# Substitutions in an antibody Fv against an intein splicing domain

The target was an intein C-terminal splicing domain-containing protein from Actinomycetes: MTVDAVHTYYVLAGDTPILVHNCGVAPNVTESGLDHSFDRHAQQWFGGQPTRAANMAEWRSIIERAAGSSKVIPWSSGSAKTWAYVSRIDGKWFVAQFDRATGDLVTAFVPNNGQISAMLRLMGQ

The starting Fv was: VH: EVQLVESGGGLVQPGGSLRLSCAASGFTISDYDMHWVRQAPGKGLEWVGALFSTGDAYYNSNLKSRFTISRDTSKNTVYLQMNSLRAEDTAVYYCARETDRFDPGDLDYWGQGTLVTVSS VL: DIQMTQSPSSLSASVGDRVTITCRASESISSYLSWYQQKPGKAPKLLIYNANSLQSGVPSRFSGSGSGTDFTLTISSLQPEDFATYYCKQDYKMQMTFGQGTKVEIK

Structure prediction before any mutation:
Amino acid sequence: MTVDAVHTYYVLAGDTPILVHNCGVAPNVTESGLDHSFDRHAQQWFGGQPTRAANMAEWRSIIERAAGSSKVIPWSSGSAKTWAYVSRIDGKWFVAQFDRATGDLVTAFVPNNGQISAMLRLMGQ
Amino acid sequence: EVQLVESGGGLVQPGGSLRLSCAASGFTISDYDMHWVRQAPGKGLEWVGALFSTGDAYYNSNLKSRFTISRDTSKNTVYLQMNSLRAEDTAVYYCARETDRFDPGDLDYWGQGTLVTVSS
Amino acid sequence: DIQMTQSPSSLSASVGDRVTITCRASESISSYLSWYQQKPGKAPKLLIYNANSLQSGVPSRFSGSGSGTDFTLTISSLQPEDFATYYCKQDYKMQMTFGQGTKVEIK
């Protein structure tokens, strides 16, 4: 791809959304982020009891695909500040969160309907 | 307001089966991940398993194959099917809702629980 | 499984006391830890999530701290309604585990 997509999204200043452009910290799919996200959330994607041997390569691939998304929103959980990359992959919503300062993978998951609604509001939908 | 009401507990013999119900109001259960947590008399809390908003379930590895979590969305109700019950399954069984915060795991609403007693 | 060890198992305290309860994980759980309060005959109630964030409706005398393996719950000035059992829980992995509980009793 010869031109990077411009990512435009809203952040909240208190309760007020503010339009921002992509901040440019490249997402970094770290092993610690893969391990956590797999152990916590992989079953949301694969069902059953996924294993590293059978499923980690696909899990990594899905997260890497999500990191290419042009749909990026700021999201925090407690003290963690992240960029959340929002995708539709194989007909399902998928979210990968990367630390805003380092770009390191924090987590990834299949959002529930309440989370989808919140994401769409932040993206101006 | 969010409410969860468990029912179906009672006395059952070892080797028996029992189905617990968790009726939800104030939210749609298929929008959230729903959990079962149990507490033996005088003991701590033990996670039993979860039913994801997708409809897939995941179980405590120490309890697998004996318990099944399902739902009926038309009744807004989650079920815990317990088979091959043992005396150590005697506990209060709680239904709990997982929060919708990003990267969640917190159980923000709980029912009052239903007692299961497994005894000869 | 990640084992969660609470300390102490029980304590006796007076109204107005500062109470500290600790929770140690057998491996790093980052900040994926929550604290619950349970009164006799009642369901647990969420107090603290993400190690240090106060749940809505919970009094500000409750606070949490820590990350990695060592976490604390602090009650700055114990009130009569705070006599209960307190549990920590990790959700770093889907196989969630609770601490064994800390019972706070009136002296």

Binder residues are marked HC (heavy chain) or LC (light chain), and unmarked residues are the target's. Numbering is sequential along each chain. All structures were modelled, and every binding outcome is a prediction from them, not a measurement.

The site had a polar helical face (H36, D39, R40, Q43, Q44), engaged by CDR-L1, CDR-L3 and CDR-H2. CDR-H3 reached from R40 into a largely hydrophobic patch formed by strand residues W75 and F109 and helical residues Q115 and M119.

## 1. HC Y58→W/HC G105→D/LC Y32→F

HC Y58 (CDR-H2) lay against Q43 and Q49, HC G105 (CDR-H3) grazed R40, and LC Y32 (CDR-L1) hydrogen-bonded to H36. Relative to the starting design, the predicted interaction was far weaker. HC W58 kept its partners and HC D105 formed a salt bridge with R40, but the pose shifted. LC F32, lacking the hydroxyl, lost the H36 hydrogen bond, a possible contributor.

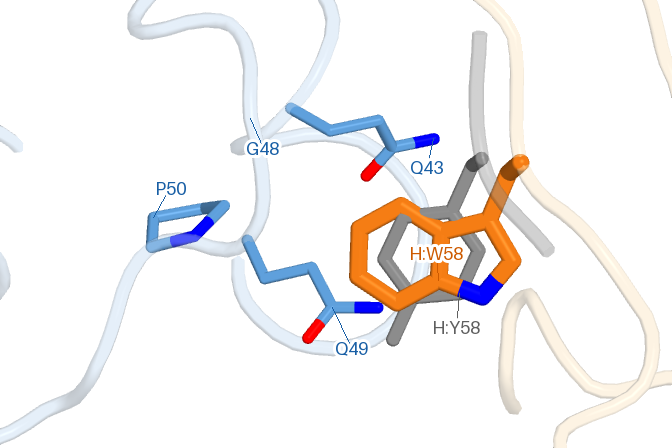
HC Y58→W with target Q43, G48, Q49 and P50, showing the old side chain in gray, the new in orange and the target in blue. Only one of the repeated predictions is pictured each time, with dashes for its possible hydrogen bonds; the discussion ignores those that don't recur across predictions.

## 2. HC F102→M/LC K93→Y/LC M96→E

HC F102 occupied the hydrophobic patch. In CDR-L3, LC K93 rested against D39 and LC M96 skimmed R40. The substitutions were predicted to be strongly affinity-reducing. The mutant could not be placed reliably, so no contact explained the loss.

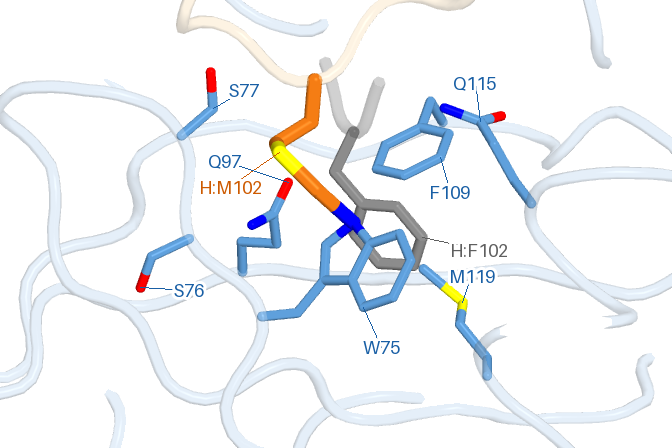
HC F102→M with target W75, F109, Q115 and M119.

## 3. HC R101→N/LC Y32→Q/LC Y92→L

The HC R101 backbone bonded to Q115, while LC Y32 and LC Y92 both lay against H36. In the models, the substitutions appeared to compromise binding. The backbone bonds at HC 101 and LC 92 survived, but LC Y32's bond to H36 and HC D103's bond to H41 disappeared. Removing aromatic rings from around the histidine may also have mattered.

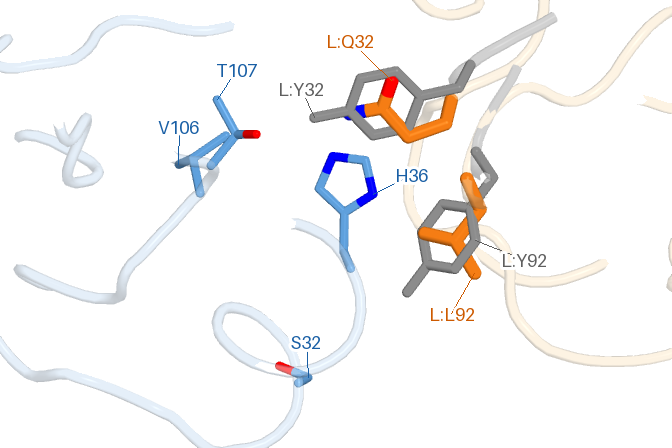
LC Y92→L and LC Y32→Q with target S32, H36, V106 and T107.

## 4. HC D56→E/HC G105→F/LC Y32→G

HC D56 (CDR-H2) contacted G47, HC G105 sat near R40, and LC Y32 bonded to H36. Put simply, this mutant was expected to hold the target far less tightly. No dependable pose emerged, leaving the cause unresolved, although glycine at LC 32 offered H36 neither ring nor hydroxyl.

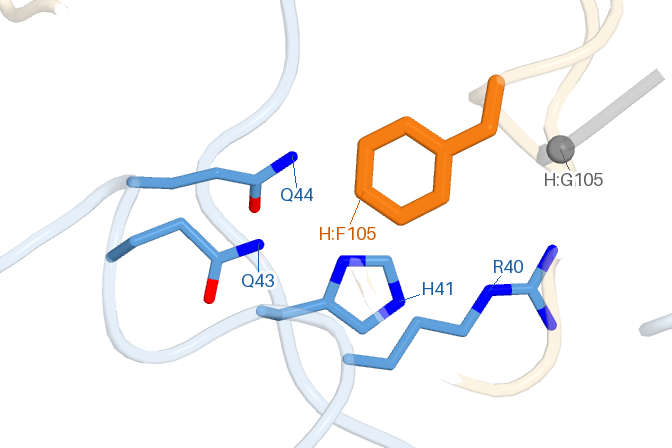
HC G105→F with target R40, H41, Q43 and Q44.

## 5. HC D56→S/HC A57→W/HC F102→W

HC D56 and HC A57 bordered the G47–G48 loop, and HC F102 sat in the patch. Introducing the substitutions gave essentially no shift in predicted binding. HC S56 bonded to the Q43 backbone, HC W57 made only glancing contact, and HC W102 reached A84 in place of Q97. The larger rings apparently added little, and the starting design remained the running best.

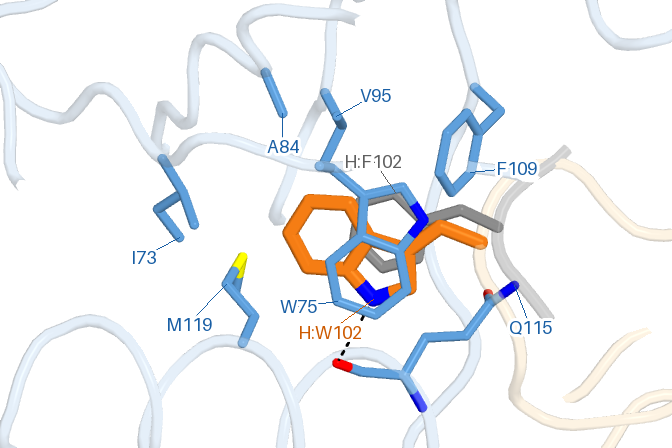
HC F102→W with target W75, A84, V95, F109 and M119.

## 6. HC F102→L/HC D103→G/HC P104→E

In CDR-H3, HC F102 extended to V95 and Q97, HC D103 bonded to H41, and the HC P104 backbone bonded to R40. Relative to the running best, the predicted interaction was stronger, and all three substitutions were carried forward. HC L102 retained W75, F109, Q115 and M119, HC G103 made only light contacts, and HC E104 hydrogen-bonded to S77. Adding glycine and removing proline may have let the loop settle around the smaller leucine.

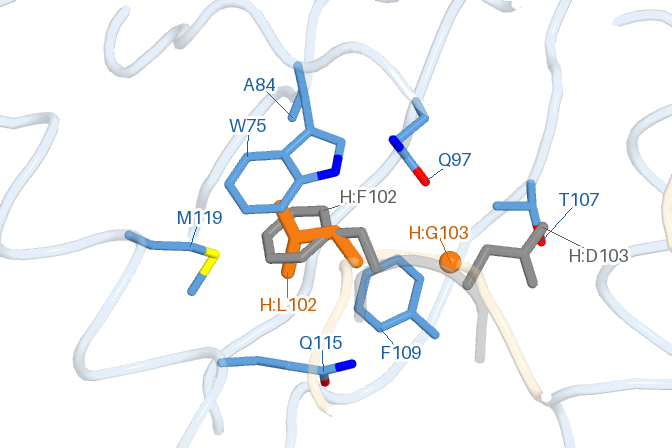
HC F102→L and HC D103→G with target W75, T107, F109, Q115 and M119.

## 7. HC Y58→L/LC S53→D/LC M96→Q

HC Y58 spanned Q43 and Q49, while LC S53 (CDR-L2) and LC M96 brushed G78 and R40, respectively. The combination was predicted to be strongly affinity-reducing, despite a new salt bridge from LC D91 to R40. HC L58 scarcely reached Q43, LC D53 had no consistent partner, and LC Q96 remained peripheral. Losing the tyrosine's broad surface was a plausible cause.

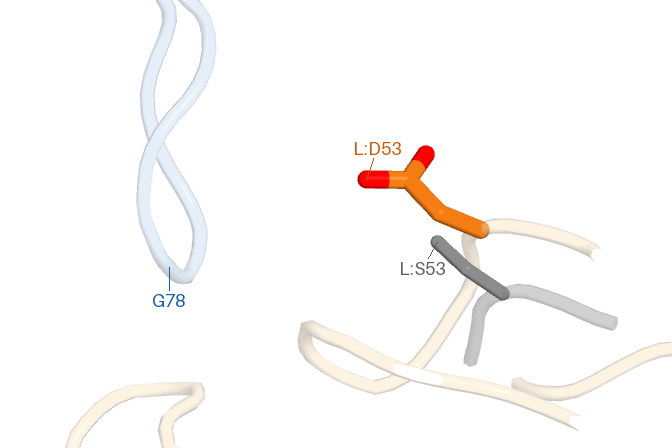
LC S53→D with target G78.

## 8. HC F52→T/HC Y58→L/HC G103→F

In CDR-H2, HC F52 covered Q43 and Q44, and HC Y58 covered Q43 and Q49. HC G103 passed lightly over T107 and F109. The modelled substitutions appeared to compromise binding severely. HC T52 lost contact and HC L58 kept only Q43. HC F103 reached A80, T82, Q97 and V106, but this apparently could not offset the CDR-H2 losses, and its bulk may itself have hindered the loop.

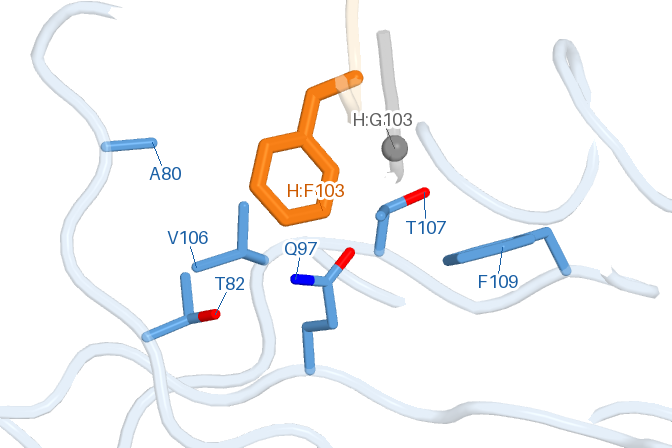
HC G103→F with target A80, T82, Q97 and V106.

## 9. HC F52→Q

HC F52 lay across Q43 and Q44. Put simply, the mutant was expected to bind more tightly, and it became the running best. HC Q52 only grazed those glutamines, so its own contacts did not explain the gain. A small repositioning may have helped: HC D33 bonded to N112, HC Y58 bonded to the G48 backbone, and HC Y32 met G114, although HC R101 lost its bond to Q115.

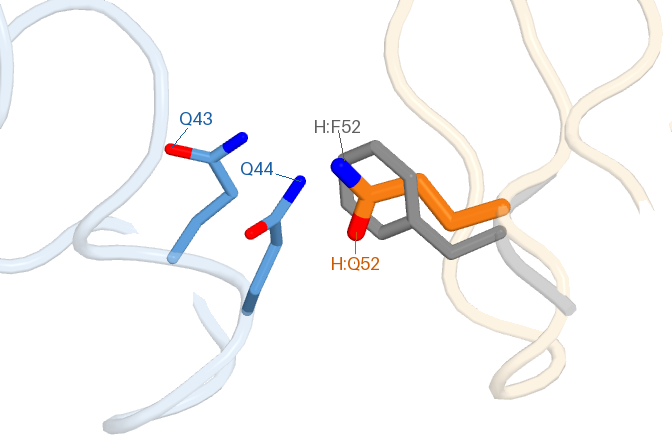
HC F52→Q with target Q43 and Q44.

## 10. HC D31→R

HC D31 (CDR-H1) hydrogen-bonded to N113 and made a backbone bond with G114. Introducing arginine brought a large decline in predicted binding. HC R31 kept the backbone bond but traded the N113 hydrogen bond for one to S117, and the salt bridge from HC D100 to R121 vanished. A long cation probably suited this helix, which carries R121, less well than a short acid.

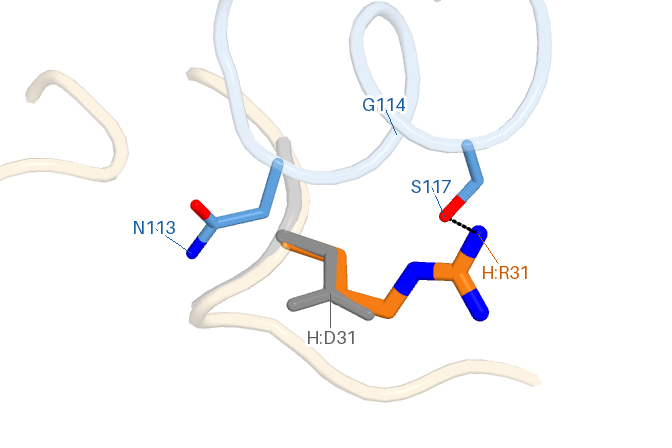
HC D31→R with target N113, G114 and S117.

## 11. HC L102→F

HC L102 contacted W75, F109, Q115 and M119. Relative to the running best, the predicted interaction was far weaker. The restored ring also reached A84, V95 and Q97, but HC D100 lost R121, HC D33 lost N112 and HC Y32 lost G114. In this remodelled loop, filling more of the patch seemed to displace neighbouring contacts.

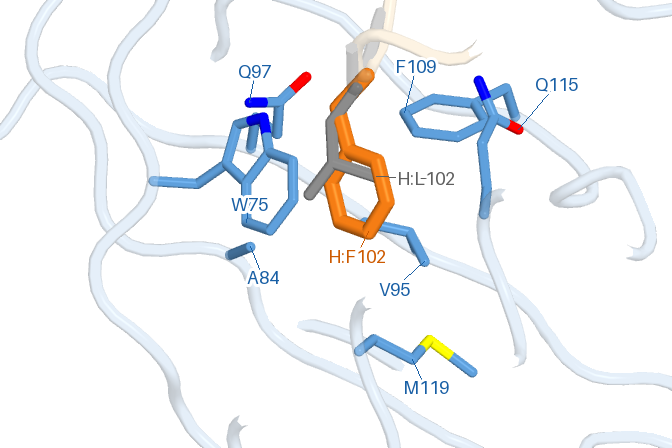
HC L102→F with target W75, A84, V95, Q97 and F109.

## 12. HC Q52→F/HC L102→F/LC N52→D

HC Q52 skimmed Q43 and Q44, HC L102 sat in the patch, and LC N52 (CDR-L2) bonded to S79. The set was predicted to be strongly affinity-reducing. HC F52 regained close contact with the glutamines and LC D52 kept S79, but the N112 and R121 interactions were again lost. HC F102 was the likeliest cause, having produced the same losses alone.

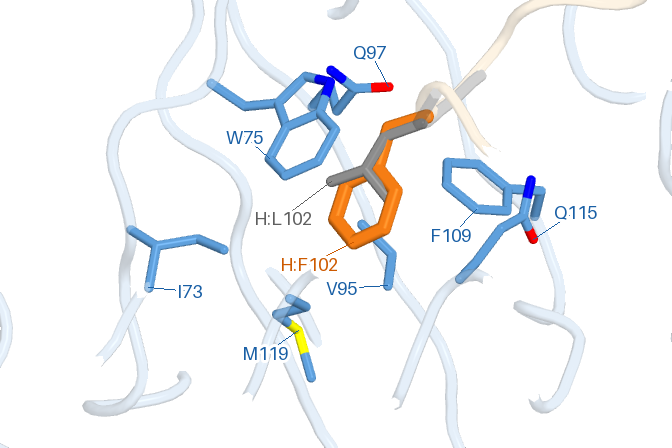
HC L102→F with target I73, W75, V95, F109 and M119.

## 13. HC Y58→K/LC Y49→T/LC S53→R

HC Y58 contacted Q43 and bonded to the G48 backbone. Framework residue LC Y49 and nearby LC S53 grazed S77 and G78. In the models, the substitutions appeared to compromise binding. HC K58 bonded to Q43, LC T49 brushed A80, and LC R53 formed a salt bridge with D99. These gains were probably outweighed by lost interactions with N112 and R121, and by LC K93 approaching the like-charged R52.

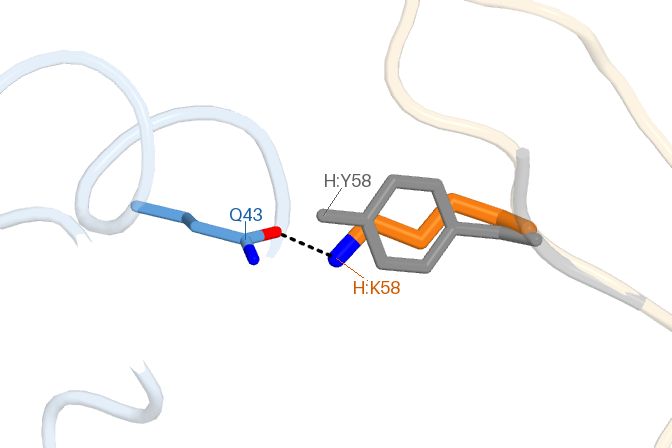
HC Y58→K with target Q43, the old binder laid onto the new pose.

## 14. HC Q52→F/HC G105→L/LC S31→N

HC Q52 lightly touched Q43 and Q44, HC G105 grazed R40, and LC S31 (CDR-L1) had no regular partner. Put simply, the mutant was expected to grip the target more tightly, and all three substitutions were kept. HC F52 covered the glutamines, HC L105 lay against R40, and LC N31 bonded to the S77 backbone. HC E98 exchanged its R40 salt bridge for a hydrogen bond to Q115. Closer contact at all three positions may have helped, but no substitution was tested alone.

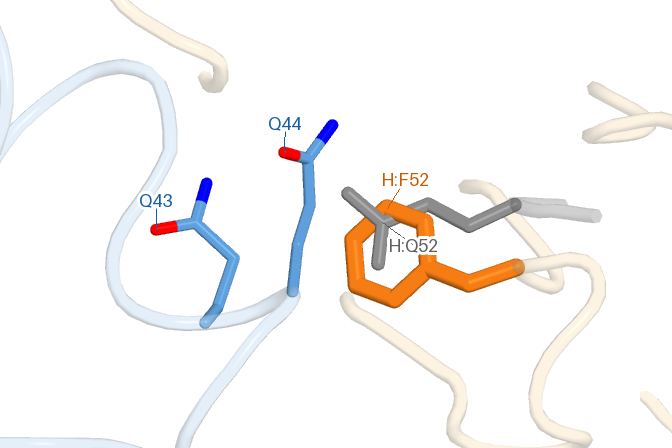
HC Q52→F with target Q43 and Q44.

## The best design and the target's preferences

Mutant 14 was best overall, with a confidently modelled interface and far stronger predicted binding than the start. Since HC 52 had reverted, its net changes were HC F102→L/HC D103→G/HC P104→E/HC G105→L/LC S31→N.

Its sequence was: VH: EVQLVESGGGLVQPGGSLRLSCAASGFTISDYDMHWVRQAPGKGLEWVGALFSTGDAYYNSNLKSRFTISRDTSKNTVYLQMNSLRAEDTAVYYCARETDRLGELDLDYWGQGTLVTVSS VL: DIQMTQSPSSLSASVGDRVTITCRASESISNYLSWYQQKPGKAPKLLIYNANSLQSGVPSRFSGSGSGTDFTLTISSLQPEDFATYYCKQDYKMQMTFGQGTKVEIK

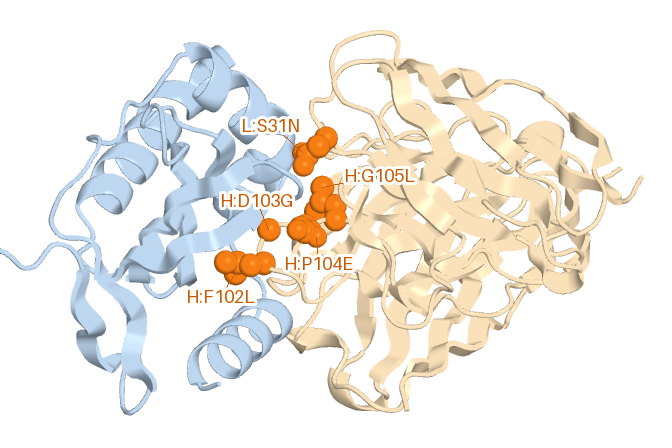
The whole final complex, with the target pale blue, the binder pale orange and side chains that differ from the start as orange spheres.

The predictions favored leucine at HC 102 for the W75/F109/M119 patch, followed by a flexible HC G103 and HC E104, whose backbones bonded to R40 and Q115. They favored acids at HC 31 for N113 and at HC 100 for R121. R40 was held by hydrophobic HC L105 and acidic LC D91, while LC N31 supplied a polar partner for the S77 backbone. HC 52 accommodated glutamine or phenylalanine, depending on context.

The predictions also favored keeping LC Y32 against H36 and HC Y58 beside Q43. Every mutant replacing either fared worse, though always alongside other substitutions. The clearest changes to avoid were arginine at HC 31 and, in the remodelled loop, phenylalanine at HC 102, each of which gained local contacts while disrupting those around N112–R121.